# A nanobody against a Rhodobacterales SPOR domain-containing protein

Target, a SPOR domain-containing protein from Rhodobacterales: PQTSSLDRPYIQIGIFSVEANANRTAQMMRDADLSPIVHEQSSSGRTFWRVVIGPAQTSAERNRMRETVRGLGFTDAYFVTN

Starting nanobody, numbered sequentially like the target: QVQLVESGGGVVQAGGSLRLSCAASGSIYKILVMAWYRQAPGNVRRLVAAILPAGGTTNYEDSVRGRFTISRDNAENTVSLQMNSLKPEDTAIYYCNVEYAVSPGEPSRQSWGQGTQVTVSS

The two are predicted to dock like this:
Amino acid sequence: PQTSSLDRPYIQIGIFSVEANANRTAQMMRDADLSPIVHEQSSSGRTFWRVVIGPAQTSAERNRMRETVRGLGFTDAYFVTN
Amino acid sequence: QVQLVESGGGVVQAGGSLRLSCAASGSIYKILVMAWYRQAPGNVRRLVAAILPAGGTTNYEDSVRGRFTISRDNAENTVSLQMNSLKPEDTAIYYCNVEYAVSPGEPSRQSWGQGTQVTVSS
């Protein structure tokens, strides 16, 4: 992926405990022409799947992506570094 | 910590309809996914249908597509499964499942209902 000058070029959608649900959410993002990434992570012996979209290259693009995500019902989505 | 109460199961003849309902209560910041699973005797529990909060996006098992409709009521934290054109193969214990977060930025958790029996006789 291209590098970005933004401090937080990704938007976090959710941290799922069910892999299939993370993948369903990612597919929803792809269907909306967004670029999802599903990160598999472990914490305290449990596996989680964190869904983000990005990276955005400009603040305008990032804001547009957030508005799309909010329109999909993810109203508490927030900017993250990766 | 989240309690799920299912209702609506029972015995019905093939071709009939049933509507399952499941209400979620407890400490919930947001619900990520609501779903119905089923488990027939001798089989593993399998997804029947899932609904995501955004836009009502739904997923269905191939064998129920077109016959079952999943829906949710956001104000009541309730998910329903309208089951039409029931077949004996639909006989199973149906379980409500919710993936939810208790606070912002926290990994989600799951809760399961006790299950409700659906029996379709031919």

Every structure and binding outcome here was predicted by computation, and none was measured.

## The helical face and the edges of the site

The first candidate applied A50G/T57D to the starting nanobody, which served as the template, meaning the best design to that point. In CDR2, Ala50 grazed target Arg24 and Thr57 rested on target Met28. Computed against the template, the pair was flat for binding. Gly50 stayed at the margin, while Asp57 kept the Met28 contact and formed a salt bridge with Arg24. An exposed ion pair may gain little over contact with water, and neither mutation was kept.

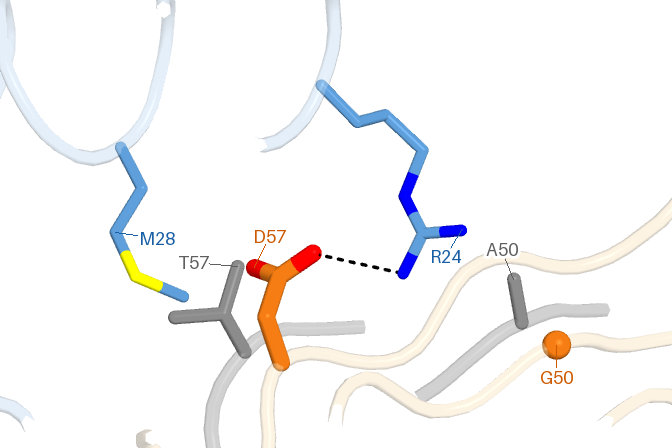
T57D and A50G near target Arg24 and Met28, with old side chains gray, new ones orange and target residues blue. The close-ups each come from a single predicted structure, whose polar contacts are dashed; the text follows the consensus of the predictions, so the two can differ.

Y29I/P107S changed Tyr29 in CDR1, which hydrogen-bonded to target Asp76, and Pro107 in CDR3, which lay against target Ile15 and Phe48. As far as predicted binding went, it was neutral, and the template stayed. Ile29 had no lasting contact and Ser107 only brushed the target. Closer packing of the binder's Leu32 and Val33 may have compensated.

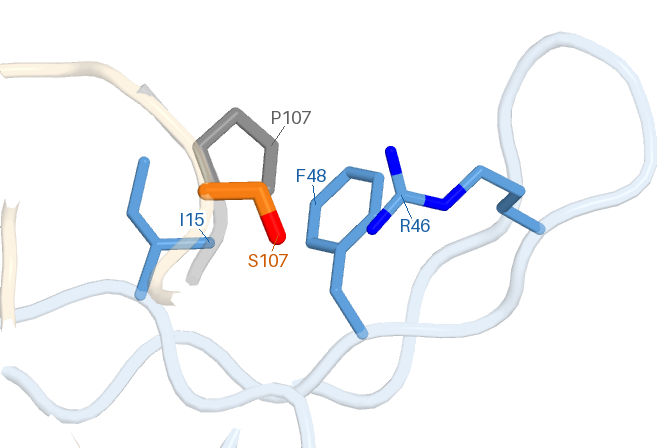
P107S beside target Ile15, Arg46 and Phe48.

L52T/N59I altered the CDR2 residues facing a target helix: Leu52 covered its Arg24, Thr25 and Met28, and Asn59 hydrogen-bonded to Arg24. This variant was predicted to be a far weaker binder than the template. No reliable complex emerged, so its contacts could not be read. Threonine probably covered too little of the helix, although isoleucine's inability to replace the hydrogen bond may also have mattered.

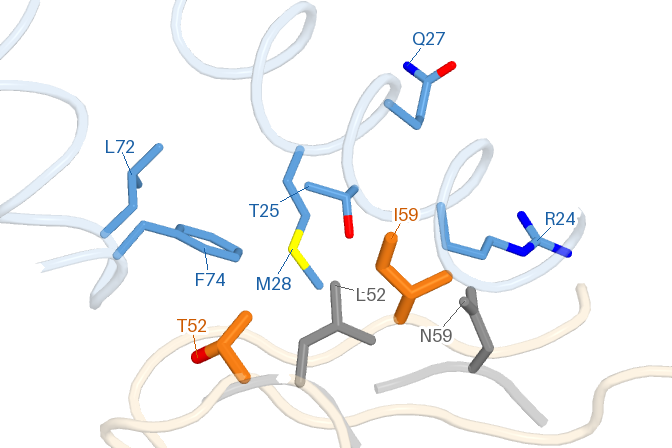
L52T and N59I by target Arg24, Thr25 and Met28.

## CDR3 along the Ile15 strand, and the loops beside it

P107W/S108D replaced the binder's proline on target Ile15 and Phe48, along with Ser108, which hydrogen-bonded to the target's Ile15 backbone and Ser17. It was expected to weaken binding greatly, and the model found no convincing placement. A bulky indole and a charged carboxylate may both fit poorly where the two backbones run so close.

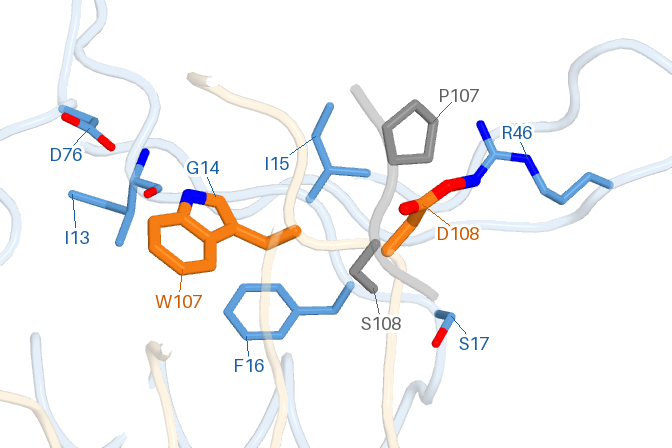
S108D and P107W near target Ile15, Phe16, Ser17 and Arg46.

P53I/R109E involved two peripheral binder residues: Pro53 skimmed target Leu72, and Arg109 skimmed target Ser17. Grafting it onto the template improved the predicted grip, and this candidate became the new template. Ile53 made no persistent contact, and Glu109 lay loosely near target Ser17 and Arg46. The binder's Ala54 gained contact with target Gly73, while Thr57 left Met28 and Asn59 lost its hydrogen bond to Arg24. A negative charge near Arg46 or a relaxed CDR2 could have helped, but the contacts did not settle it.

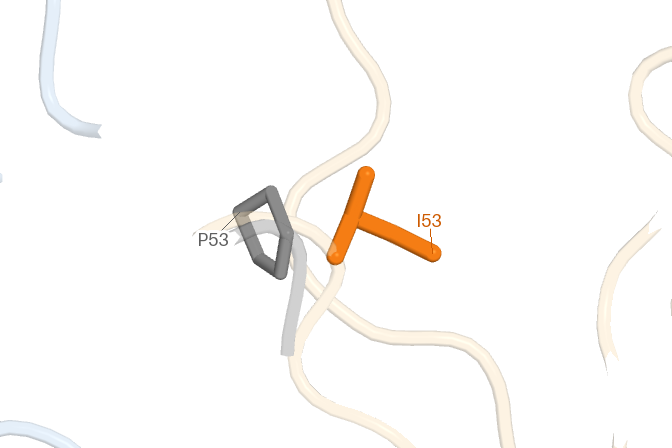
P53I, with no target residue close enough to be drawn.

N59Q/E99M changed the binder's Asn59, still against target Arg24, and Glu99 in CDR3. The glutamate touched target Phe16 and Val18 and hydrogen-bonded to the Ser17–Val18 backbone and the Ser17 and Asn21 side chains. By prediction, the template remained much the better binder, and the variant had no dependable pose. A carboxylate suits backbone NH groups at the start of a helix, an arrangement this site resembles, and methionine would be a poor substitute.

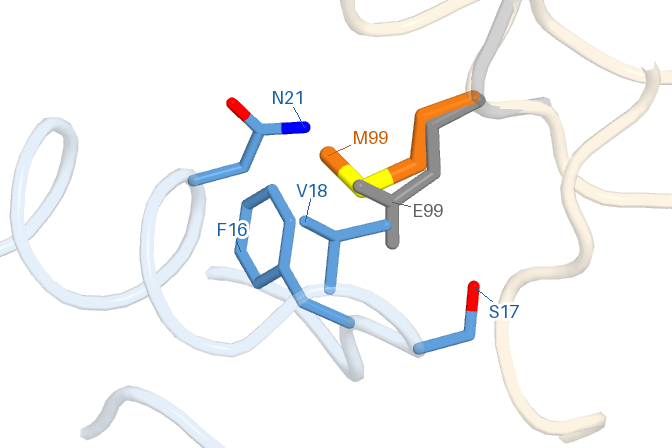
E99M, laid onto the earlier design's pose, with target Phe16, Ser17, Val18 and Asn21.

K30L/P107L took away the binder lysine that hydrogen-bonded to target Thr75 and paired with Asp76, plus the proline against target Ile15 and Phe48. The computed outcome was strongly negative for binding, with no trustworthy complex. Leucine could not supply the charge at position 30 and may have crowded position 107, but the effects were inseparable.

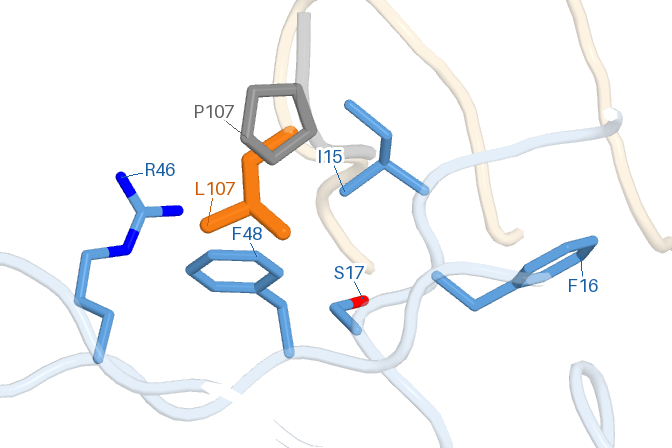
P107L among target Ile15, Arg46 and Phe48.

E106D/E109S shortened two CDR3 glutamates, Glu106 at the fringe of target Ile15 and Glu109 at the fringe of Ser17 and Arg46. For modelled binding, it was detrimental. Both replacements stayed marginal, and the binder's Leu52 lost contact with target Met28. The result fitted a benefit from negative charge near Arg46, without isolating it.

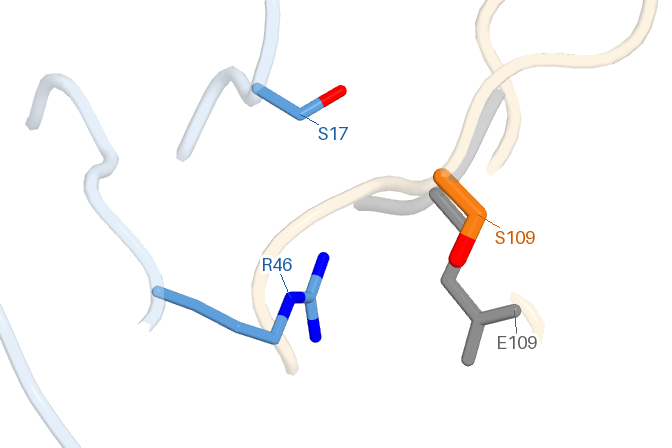
E109S near target Ser17 and Arg46.

V33T/S108L made the binder's Val33, which sat against target Asn21, more polar, and replaced the serine bonded to target Ile15 and Ser17. The variant was modelled as a much weaker binder, without a credible docked position. Leucine lacks the hydroxyl and needs more room, which may have pushed CDR3 off the strand, though Thr33 could have contributed.

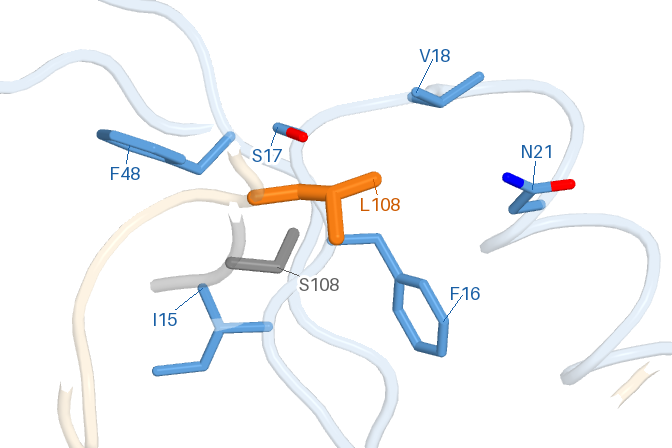
S108L, laid onto the earlier design's pose, with target Ile15, Phe16 and Ser17.

## The tip and base of CDR3

A101T/G105R changed the binder's Ala101, which made no regular contact, and Gly105, which just reached target Ile15 and Tyr78. It was expected to improve binding, and it became the template, carrying P53I/R109E with it. Thr101 stayed clear of the target, while Arg105 lay against Tyr78. Arginine's long, flat-ended side chain suits an aromatic ring. That may have outweighed the loss of Leu52's contact with target Thr25 and one Ser108 hydrogen bond to Ile15, although a loop effect from Thr101 was also possible.

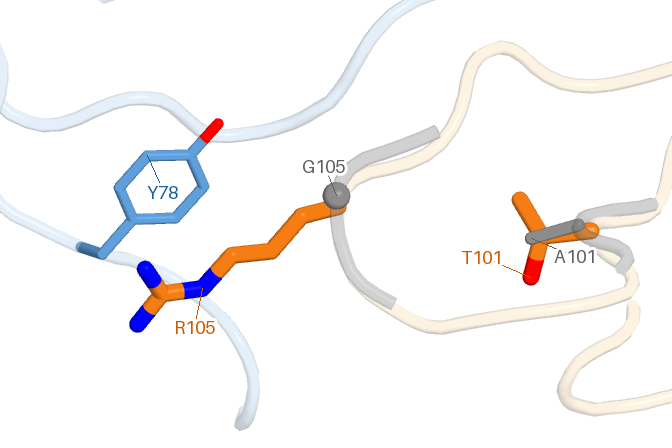
G105R and A101T, with target Tyr78.

E99H/P107G replaced the binder glutamate bonded to target Ser17, Val18 and Asn21, and the proline on target Ile15 and Phe48. Added to the template, it sharply loosened the predicted grip and left the pose uncertain. Histidine probably could not reproduce the carboxylate's hydrogen bonds, and glycine may have made the loop too flexible.

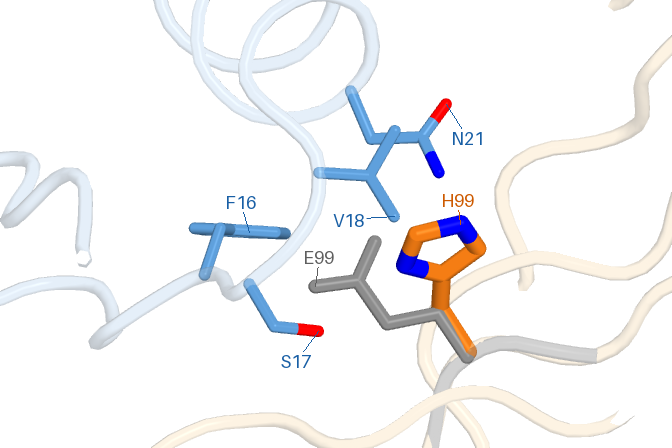
E99H, laid onto the earlier design's pose, with target Phe16, Ser17, Val18 and Asn21.

L52Y/E99T paired another change to that glutamate with enlargement of the binder's Leu52, which lay on target Arg24 and Met28. The template was predicted to be by far the better binder, and the variant could not be placed reliably. Threonine was probably too short to reach the glutamate's partners, and tyrosine may have been too large for the helix face.

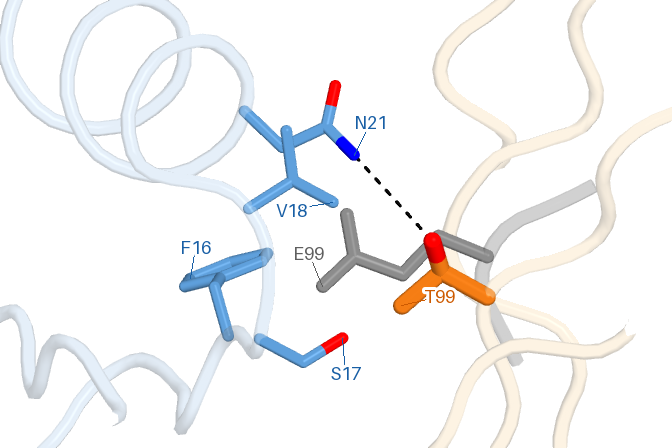
E99T facing target Phe16, Ser17, Val18 and Asn21.

T101P/R105G changed the binder's noncontacting Thr101 and removed the arginine from target Tyr78. Computed against the template, it was negative for binding. Gly105 only grazed Ile15 and Tyr78, Pro101 stayed off the target, and Ser108 regained its lost hydrogen bond. Either the missing ring contact or proline's constraint on the loop could have been responsible.

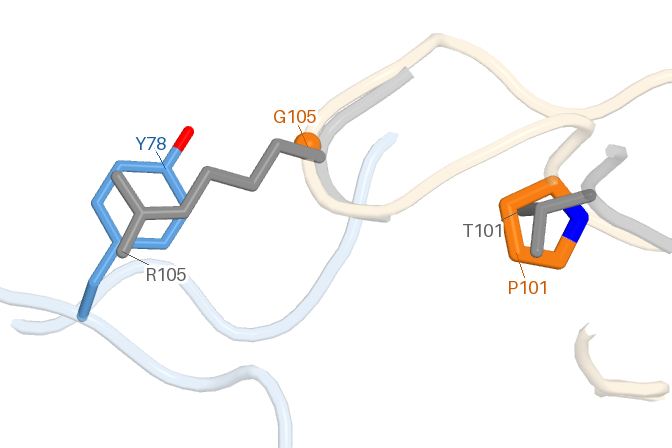
R105G and T101P, with target Tyr78.

V33L/E99I changed two binder residues that met target Asn21, the valine by packing and the glutamate within its hydrogen-bond network. In predicted binding terms, it was highly detrimental. The nanobody shifted, with Leu33 against target Arg24 and Ile99 against Phe16 and Asn21, while Leu52 and Asn59 left Arg24. Nonpolar contact apparently could not hold the position that the carboxylate had held.

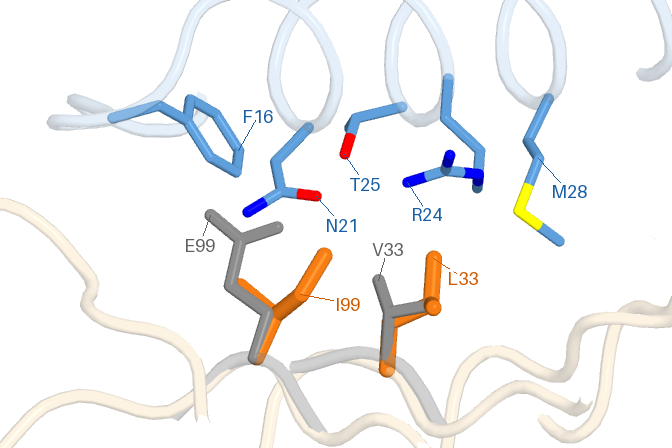
E99I and V33L, with the old binder laid onto the new pose, near target Phe16, Asn21 and Arg24.

P107N/S108G returned to the binder's proline on target Ile15 and Phe48 and its serine bonded to Ile15 and Ser17. The variant was predicted to bind more weakly than the template. Asn107 kept the proline's partners, and Gly108 still bonded to Ile15 and Ser17 through its backbone. The hydroxyl was gone, however, and Glu99 lost its bond to the target's Val18 backbone. Small residues seemed to preserve the pairing of the chains while holding it less precisely.

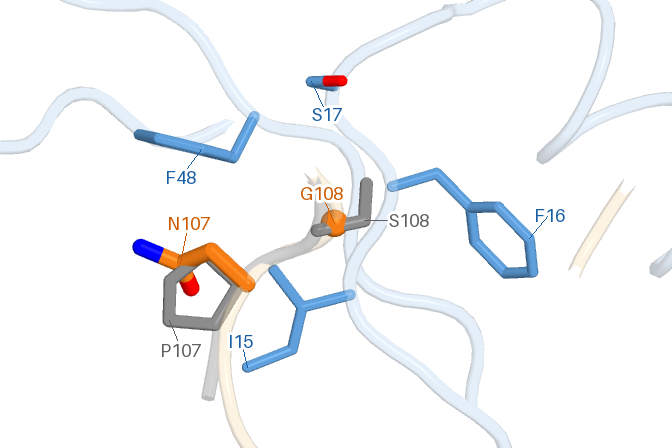
S108G and P107N beside target Ile15, Ser17 and Phe48.

R105G/E106R removed the binder arginine on target Tyr78 and put one in place of Glu106, which brushed target Ile15. It was expected to leave binding about as it was, so the template stayed. Gly105 and Arg106 both made only glancing contact. The Tyr78 contact therefore looked dispensable, at least with an arginine next door, which cast more suspicion on Pro101 in T101P/R105G.

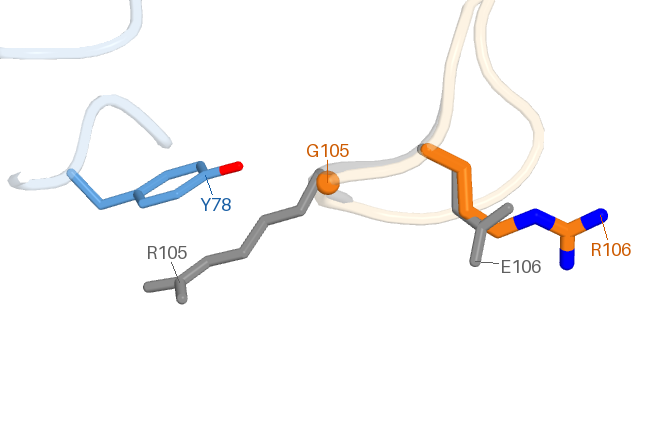
R105G and E106R, with target Tyr78.

## CDR1 and the Phe16 and Asp76 surface

L32W/G55W placed tryptophans at the binder's Leu32, which rested on target Phe16, and Gly55, whose backbone hydrogen-bonded to that of target Leu72. Grafting them in greatly loosened the modelled grip. Trp32 still met Phe16, and Trp55 spread over target Asn21, Arg24, Thr25, Met28 and Phe74 without the backbone bond. The extra bulk probably distorted a close fit, so broader contact brought no benefit.

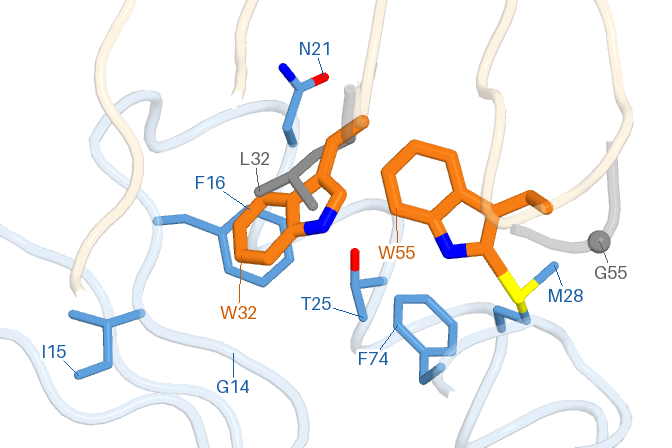
G55W and L32W among target Phe16, Asn21, Thr25, Met28 and Phe74.

Y29N/E99I replaced the binder tyrosine bonded to target Asp76 and the glutamate bonded to target Ser17, Val18 and Asn21. The predictions left the template far ahead as a binder. Asn29 lost touch with the target, Ile99 again settled on Phe16 and Asn21, and the nanobody shifted. Because a similar shift accompanied V33L/E99I, and losing Tyr29 had been tolerated in Y29I/P107S, the missing glutamate was the likelier cause.

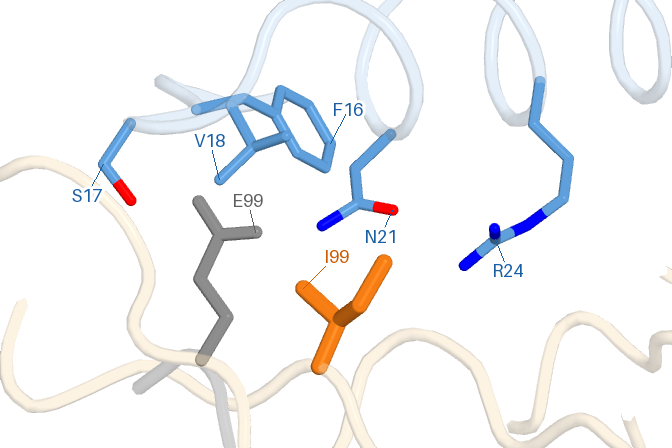
E99I near target Phe16, Ser17, Val18, Asn21 and Arg24.

Y29K/L32Y changed the binder's Tyr29 on target Asp76 and Leu32 on target Phe16. The computed result was strongly negative for binding. Lys29 found no stable partner despite the nearby aspartate, Tyr32 touched target Phe16 and Phe74, and the binder's Lys30 lost its bond to target Thr75. As with tryptophan, a ring at position 32 may have crowded the site, though neither substitution was tested alone.

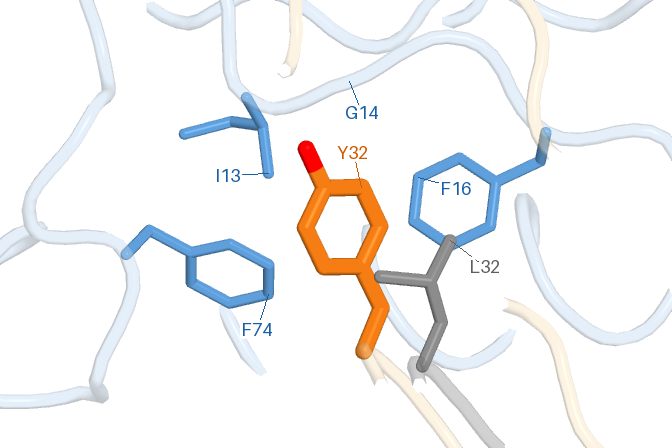
L32Y beside target Ile13, Gly14, Phe16 and Phe74.

## The interface as a whole

The best design carried P53I/A101T/G105R/R109E. It had a confidently modelled interface and was predicted to bind far better than the starting nanobody.

Its sequence: QVQLVESGGGVVQAGGSLRLSCAASGSIYKILVMAWYRQAPGNVRRLVAAILIAGGTTNYEDSVRGRFTISRDNAENTVSLQMNSLKPEDTAIYYCNVEYTVSPREPSEQSWGQGTQVTVSS

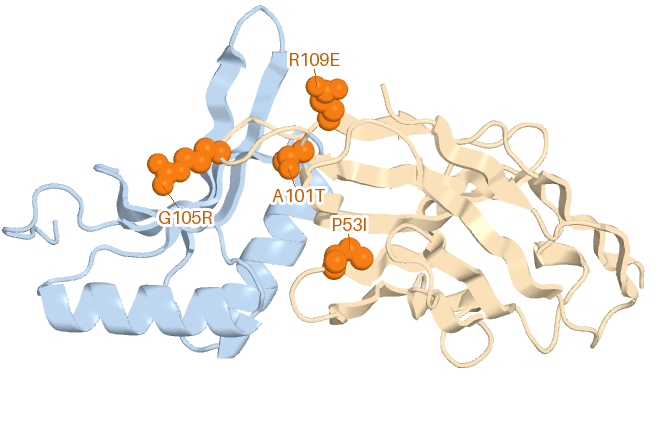
The whole final complex, with the target pale blue, the binder pale orange and side chains that differ from the start as orange spheres.

The predictions favored keeping the polar center of the interface intact. That meant a glutamate at binder position 99 for target Ser17, Val18 and Asn21, and a small hydroxyl-bearing residue at 108, with its backbone paired to target Ile15. Every candidate that changed either fared worse, although each also carried a second mutation.

Around that center, they favored modest nonpolar side chains: Leu32 on target Phe16, Val33 on Asn21, Leu52 on Arg24 and Met28, and Pro107 on Ile15 and Phe48, where serine was also tolerated in one pairing. The best design also kept Lys30 for target Thr75 and Asp76, and Gly55 for close backbone contact with Leu72. Its gains came in pairs at the periphery, plausibly from an acid at 109 near target Arg46 and an arginine at the CDR3 tip near Tyr78, though Ile53 and Thr101 may have shared the credit.

The changes to avoid, by these predictions, were aromatic bulk at binder positions 32, 52 and 55, large side chains at 107 and 108, and any exchange of Glu99's hydrogen bonds for nonpolar contact.